Designing a nanobody against a Kocuria carniphila response regulator

The target is a response regulator transcription factor from Kocuria carniphila.

Target sequence, possibly a single domain: MHAQTHDLTIIGNVFQRLQAVRRSAGVPELTPREFDVLERLRQGLMNREIAEIFHITENTVEYHMKNLLQKLGARNRLEVIERASSLGI

Starting nanobody, numbered sequentially rather than by an antibody scheme: EVQLVESGGGLVQAGGSLRLSCVASGITIDRFAMAWYRQPPGNERDWVATIEGSILRYADSVKGRFTVSRDNAKNTLYLQMNSLEPEDTATYYCWDDVEAIWGQGTLVTVSS

All structures and effects described here are computed predictions, and none has been checked by experiment.

The first mutant is F32H+A100N, and its predicted effect is strongly negative. In the parent, meaning the best design so far, the binder's Phe32 in CDR1 lies against target Thr60 and Tyr63, while its Ala100 in CDR3 rests on target Pro32. The mutant has no reliable placement on the target. Both edits put polar groups where nonpolar ones were packing, which may be the cost, but their separate contributions are unknown.

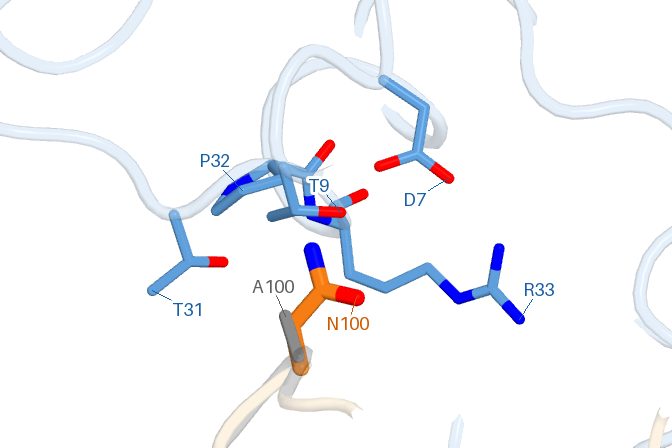
A100N is overlaid on the parent's pose, with the old side chain in gray, the new one in orange, and target residues including Thr31, Pro32 and Arg33 in blue. These views use one predicted model apiece and draw its polar contacts as dashes; the description keeps to bonds found in a majority of the models.

D97N has a large negative predicted effect. The parent's Asp97, in CDR3, forms a salt bridge with target Arg33, hydrogen bonds to target His64 through both side chain and backbone, and packs against target Arg33, Ile56 and Thr60. With asparagine, no dependable complex emerges. Since the amide keeps nearly the same shape and can still hydrogen bond, the missing negative charge is the likely cause.

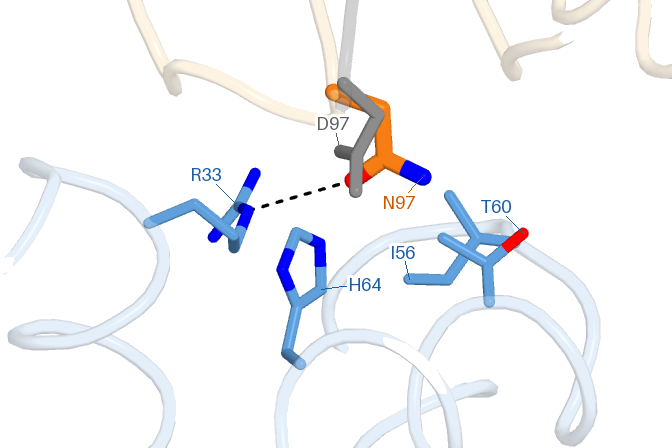
D97N is shown with target Arg33, Ile56, Thr60 and His64.

For R57M+D97Y, the prediction is strongly negative. The binder's Arg57, in CDR2, only grazes target His55, Ile56 and Thr57, so it has little direct contact to lose. Tyrosine at 97, however, replaces the salt-bridging carboxylate with a bulky neutral ring. That is the more plausible reason the binding mode becomes uncertain, although this pair cannot establish it.

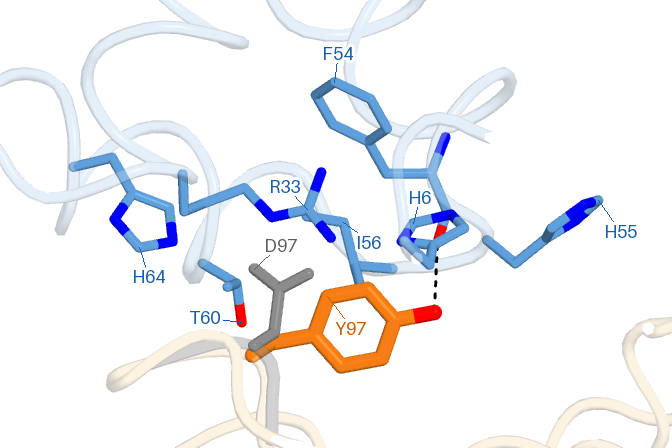
D97Y appears among target residues including Arg33, Phe54, Ile56 and His64.

E52V+W95F gives a sharply negative predicted effect. The binder's Glu52, in CDR2, lies against target Thr57 and hydrogen bonds to its backbone and to the hydroxyls of target Thr57 and Thr60. The binder's Trp95, in CDR3, only brushes target Thr9 and Arg33. A valine side chain cannot hydrogen bond, which could explain why the mutant lacks a credible pose, though the smaller ring at 95 may also contribute.

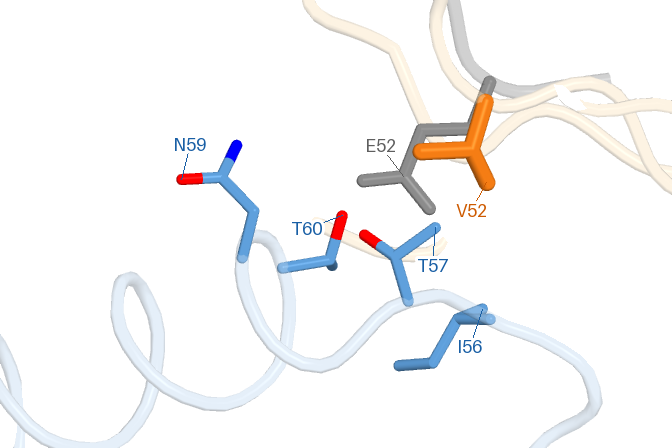
E52V is overlaid on the parent's pose beside target Ile56, Thr57, Asn59 and Thr60.

With D97Q, the predicted effect is strongly negative. Glutamine reaches farther than aspartate and remains polar, but it cannot form a salt bridge with target Arg33, and its contacts cannot be assigned with confidence. Extra reach does not appear to make up for lost charge.

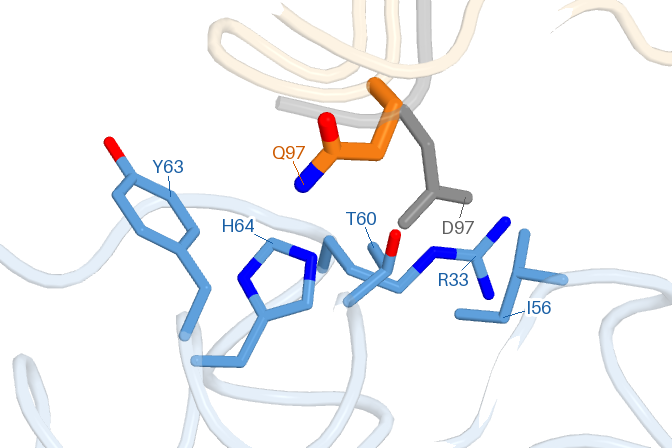
D97Q is drawn with target Arg33, Ile56, Thr60, Tyr63 and His64.

The predicted effect of E52F is negative by a wide margin. Phenylalanine offers no hydrogen bond acceptor to target Thr57 and Thr60, the partners of the parent's glutamate, and the complex becomes poorly defined. An edit at 52 is therefore enough to do this with the binder's Trp95 intact.

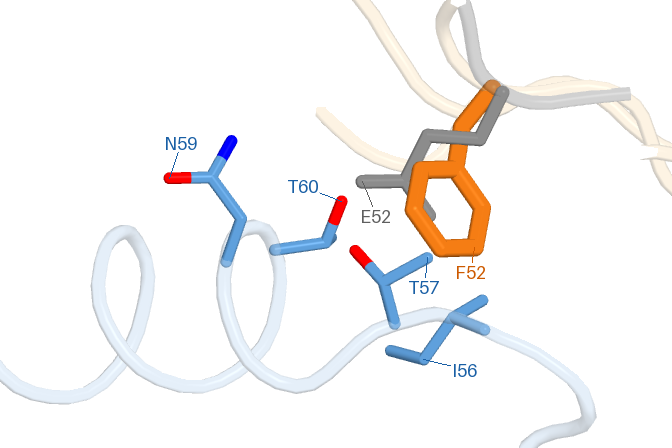
E52F is superimposed on the parent's pose near target Ile56, Thr57, Asn59 and Thr60.

R57E+D97Y is strongly negative in the prediction. The mutant reverses a charge at the edge of the interface, near target His55, and removes the acid that pairs with target Arg33. No trustworthy pose results, so an acid at binder position 57 does not seem to stand in for the one at 97.

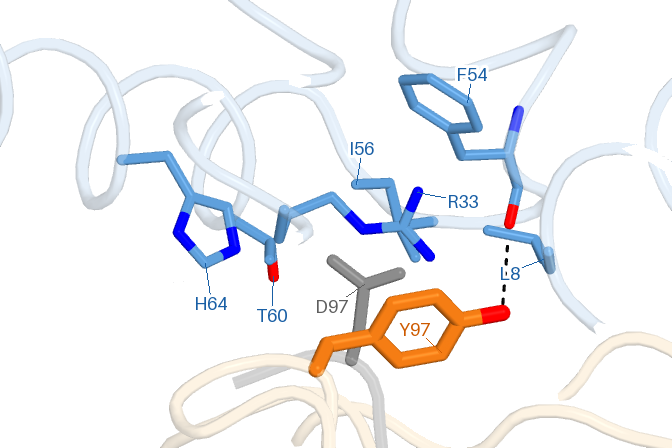
D97Y is shown with target residues including Leu8, Arg33, Phe54 and His64.

E52Y produces a large negative predicted effect. Unlike phenylalanine, tyrosine has a hydroxyl, yet the binder still finds no convincing placement. A hydroxyl at the end of a long, rigid ring probably cannot reproduce the way a carboxylate meets target Thr57 and Thr60 together.

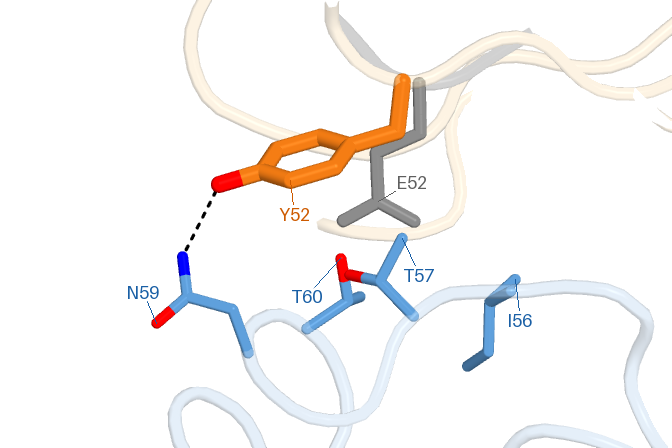
E52Y appears beside target Ile56, Thr57, Asn59 and Thr60.

For D97Y alone, the predicted effect is strongly negative. The parent's network with target Arg33 and His64 gives way to an uncertain binding mode. This edit is sufficient to account for both earlier pairs that contained it, so those pairs say little about methionine or glutamate at binder position 57.

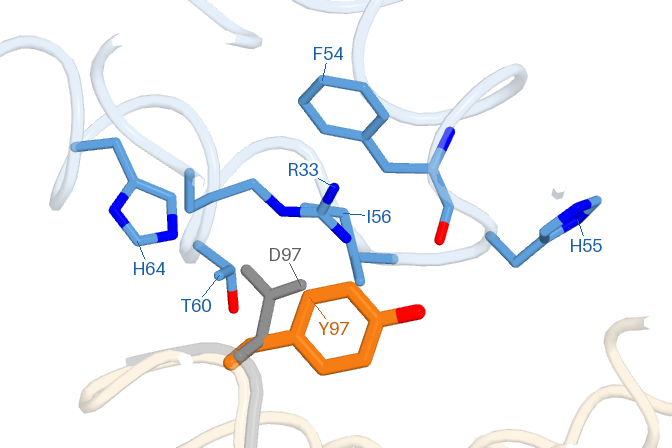
D97Y is laid over the parent's pose among target residues including Arg33, Ile56, Thr60 and His64.

D97I carries a heavily negative predicted effect. Isoleucine might in principle suit target Ile56, which the parent's aspartate touches, but it offers nothing polar to target Arg33 or His64. The lack of a reliable complex suggests that hydrophobic packing cannot replace those interactions.

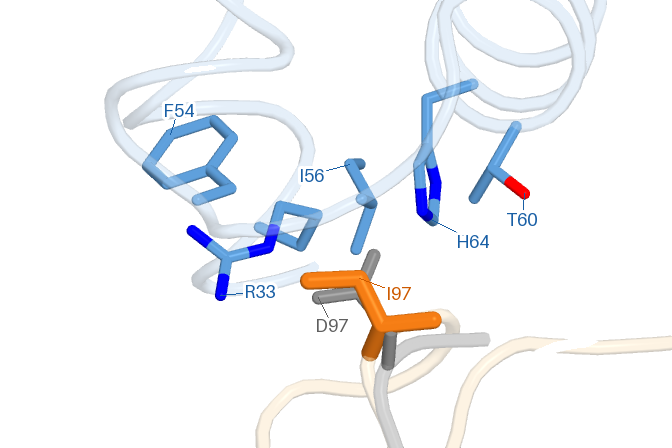
D97I is drawn with target Arg33, Phe54, Ile56, Thr60 and His64.

The prediction for R57Y+D97Q is strongly negative. An aromatic ring replaces the arginine that skims target His55, Ile56 and Thr57, while an amide replaces the charged partner of target Arg33. The pose is as unresolved as with D97Q alone, so tyrosine at 57 provides no rescue.

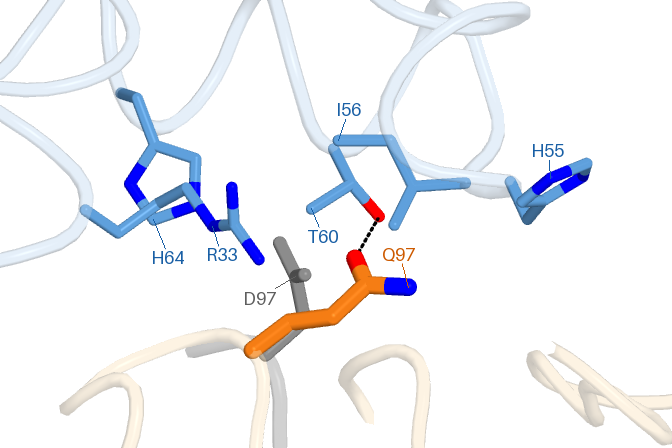
D97Q is shown near target Arg33, His55, Ile56, Thr60 and His64.

With D97W, the predicted effect is large and negative. The biggest side chain now occupies the position where a small acid sat between target Arg33 and His64, and the binder cannot be placed reliably. Crowding may contribute, but the loss of charge is what tryptophan shares with the much smaller asparagine.

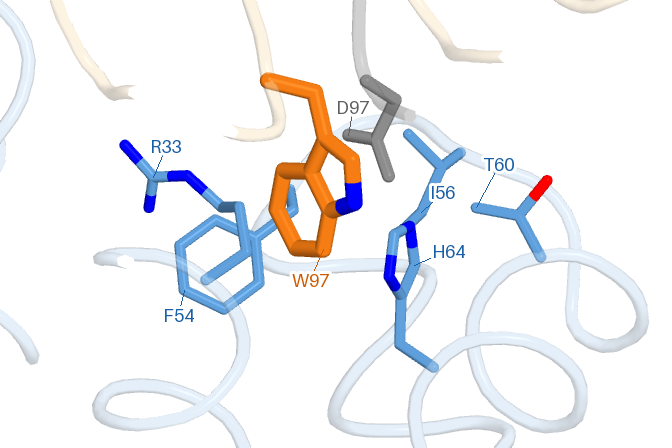
D97W appears with target Arg33, Phe54, Ile56, Thr60 and His64.

D97E has a positive predicted effect, and this mutant replaces the starting design as the parent. The binder's Glu97 keeps the salt bridge to target Arg33, the side-chain hydrogen bond to target His64, and the packing against target Arg33, Ile56 and Thr60. Its backbone no longer hydrogen bonds to His64, but the residue now packs against that histidine. The extra methylene plausibly improves the fit while preserving the charge. Glutamine has almost the same shape and fares far worse, which strengthens the case for the carboxylate.

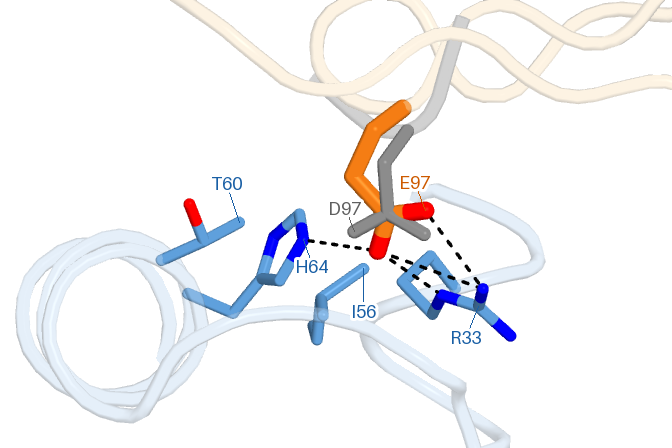
D97E is shown with target Arg33, Ile56, Thr60 and His64.

For T50Q, the predicted effect is strongly negative. The binder's Thr50, in CDR2, hydrogen bonds to the backbone of target His55, whereas the mutant has no well-defined pose. A backbone partner has little freedom to move, so glutamine may be too long to present its polar group in the same place.

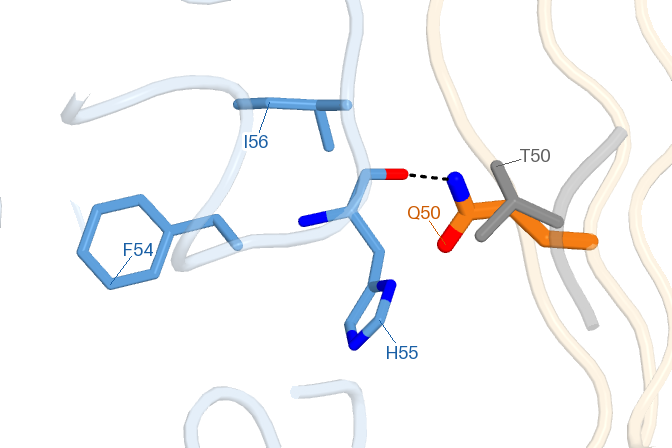
T50Q is drawn beside target Phe54, His55 and Ile56.

E97T gives a steeply negative prediction. Threonine is short and neutral, so it cannot maintain glutamate's salt bridge to target Arg33 and may fall short of target His64. The binding mode becomes uncertain, as it does with every uncharged residue tried here.

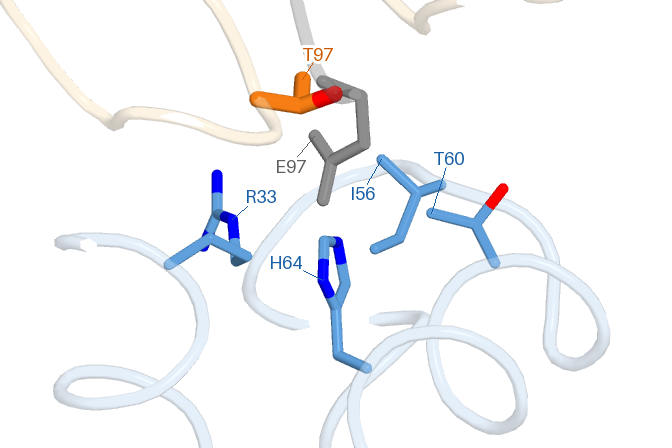
E97T appears with target Arg33, Ile56, Thr60 and His64.

The predicted effect of T50D is strongly negative. Aspartate is close to threonine in size, but it lacks a hydroxyl to donate a hydrogen bond to the backbone of target His55, and no dependable complex is found. Together with T50Q, this suggests that the position needs both short reach and a suitable hydrogen bonding group.

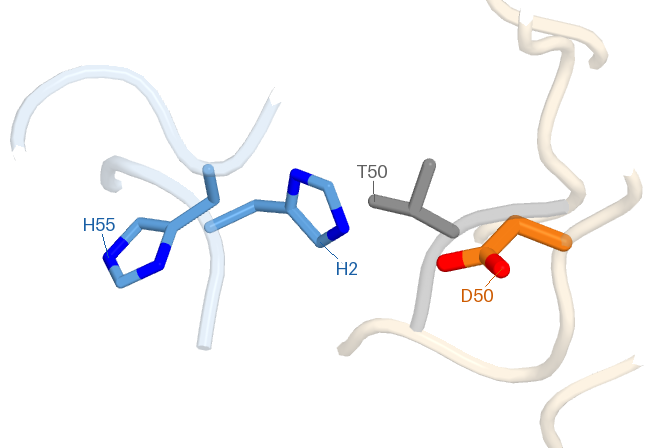
T50D is shown with target His2 and His55.

With E52D, the predicted effect is positive, and the edit joins Glu97 in the parent. The binder's Asp52 retains the packing against target Thr57 and the hydrogen bonds to its backbone and to the target Thr57 and Thr60 side chains. The pose shifts, bringing the binder's Ile55 against target Thr57 while Glu97 loses its packing with target Thr60. A shorter acid may draw CDR2 closer to the target while holding the same polar partners.

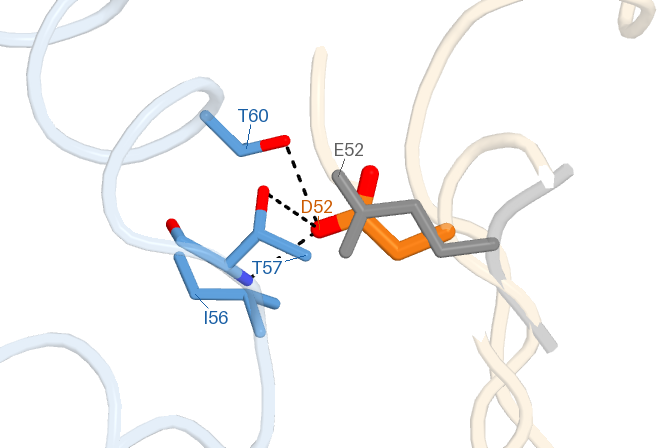
E52D is drawn beside target Ile56, Thr57 and Thr60.

D52I has a large negative predicted effect. The binder adopts a different pose, in which its Ile52 touches target Gly44 and Leu78 instead of Thr57 and Thr60. Isoleucine cannot make aspartate's side-chain hydrogen bonds, so the new contacts probably reflect the loss of an anchor at the original site.

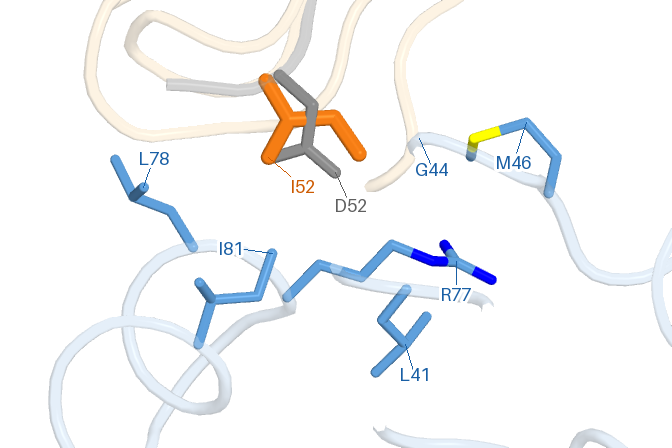
D52I is shown with the parent laid onto the new pose, near target residues including Gly44, Met46 and Leu78.

For A33I+R57Q, the predicted effect is positive, and both edits are kept. In CDR1, the binder's Ala33 touched target Ile56, whereas the larger Ile33 packs against target Thr60. The binder's Arg57, which in the current parent rests on target His55, becomes a glutamine that hydrogen bonds to that residue's backbone. Contact with target Tyr63 also passes from the binder's Phe32 to its Arg31. The gain could come from the added nonpolar bulk, the new hydrogen bond or both, since neither edit is tried alone.

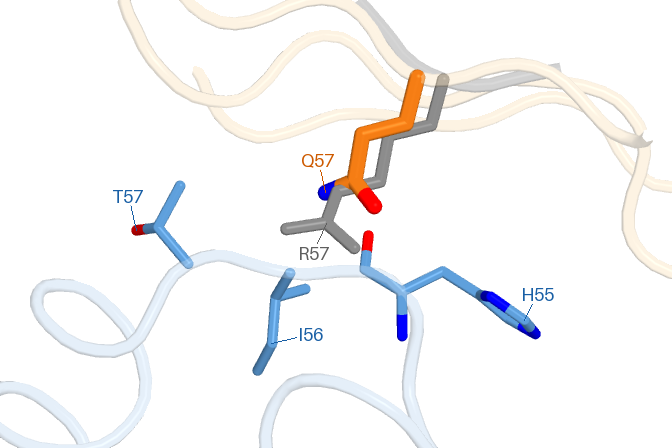
R57Q appears beside target His55, Ile56 and Thr57.

The best design overall is A33I+E52D+R57Q+D97E. Relative to the starting nanobody, its predicted effect is strongly positive, and its interface is modelled with confidence.

Final sequence: EVQLVESGGGLVQAGGSLRLSCVASGITIDRFIMAWYRQPPGNERDWVATIDGSILQYADSVKGRFTVSRDNAKNTLYLQMNSLEPEDTATYYCWDEVEAIWGQGTLVTVSS

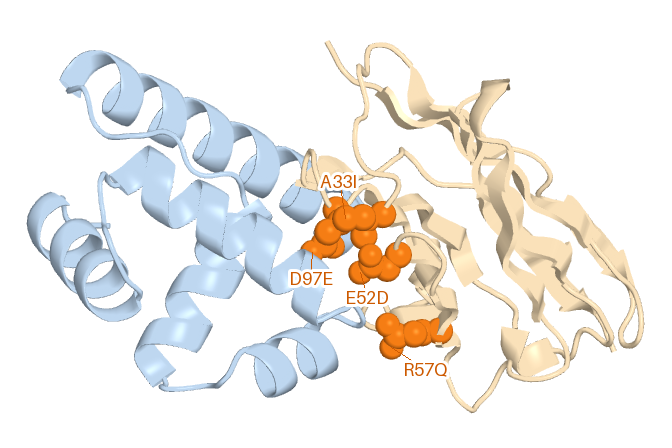
The whole final complex is shown with the target in pale blue, the binder in pale orange, and the side chains that differ from the start as orange spheres.

Against this target, the predictions favor a binder built around two acidic residues. Position 97 needs a carboxylate, preferably glutamate, to pair with target Arg33 and hydrogen bond to target His64. Position 52 does best with aspartate, which engages target Thr57 and Thr60. Threonine is favored at 50, where it meets the backbone of target His55. Isoleucine at 33 and glutamine at 57 are favored as a pair, supplying packing against target Thr60 and a further hydrogen bond to the His55 backbone.

Around this core, the modelled binder sets Trp47 against target His55, Ile55 against target Thr57, Arg31 and Val98 against target Tyr63, Trp95 against target Arg33, and Ala100 against target Pro32 and Arg33, although no single edit probes these positions. The predictions argue against neutral residues at 97, hydrophobic or aromatic residues at 52, glutamine or aspartate at 50, and the combined polar edits at 32 and 100. At the two acidic anchors, they favor keeping the carboxylate and adjusting the length of the side chain that carries it.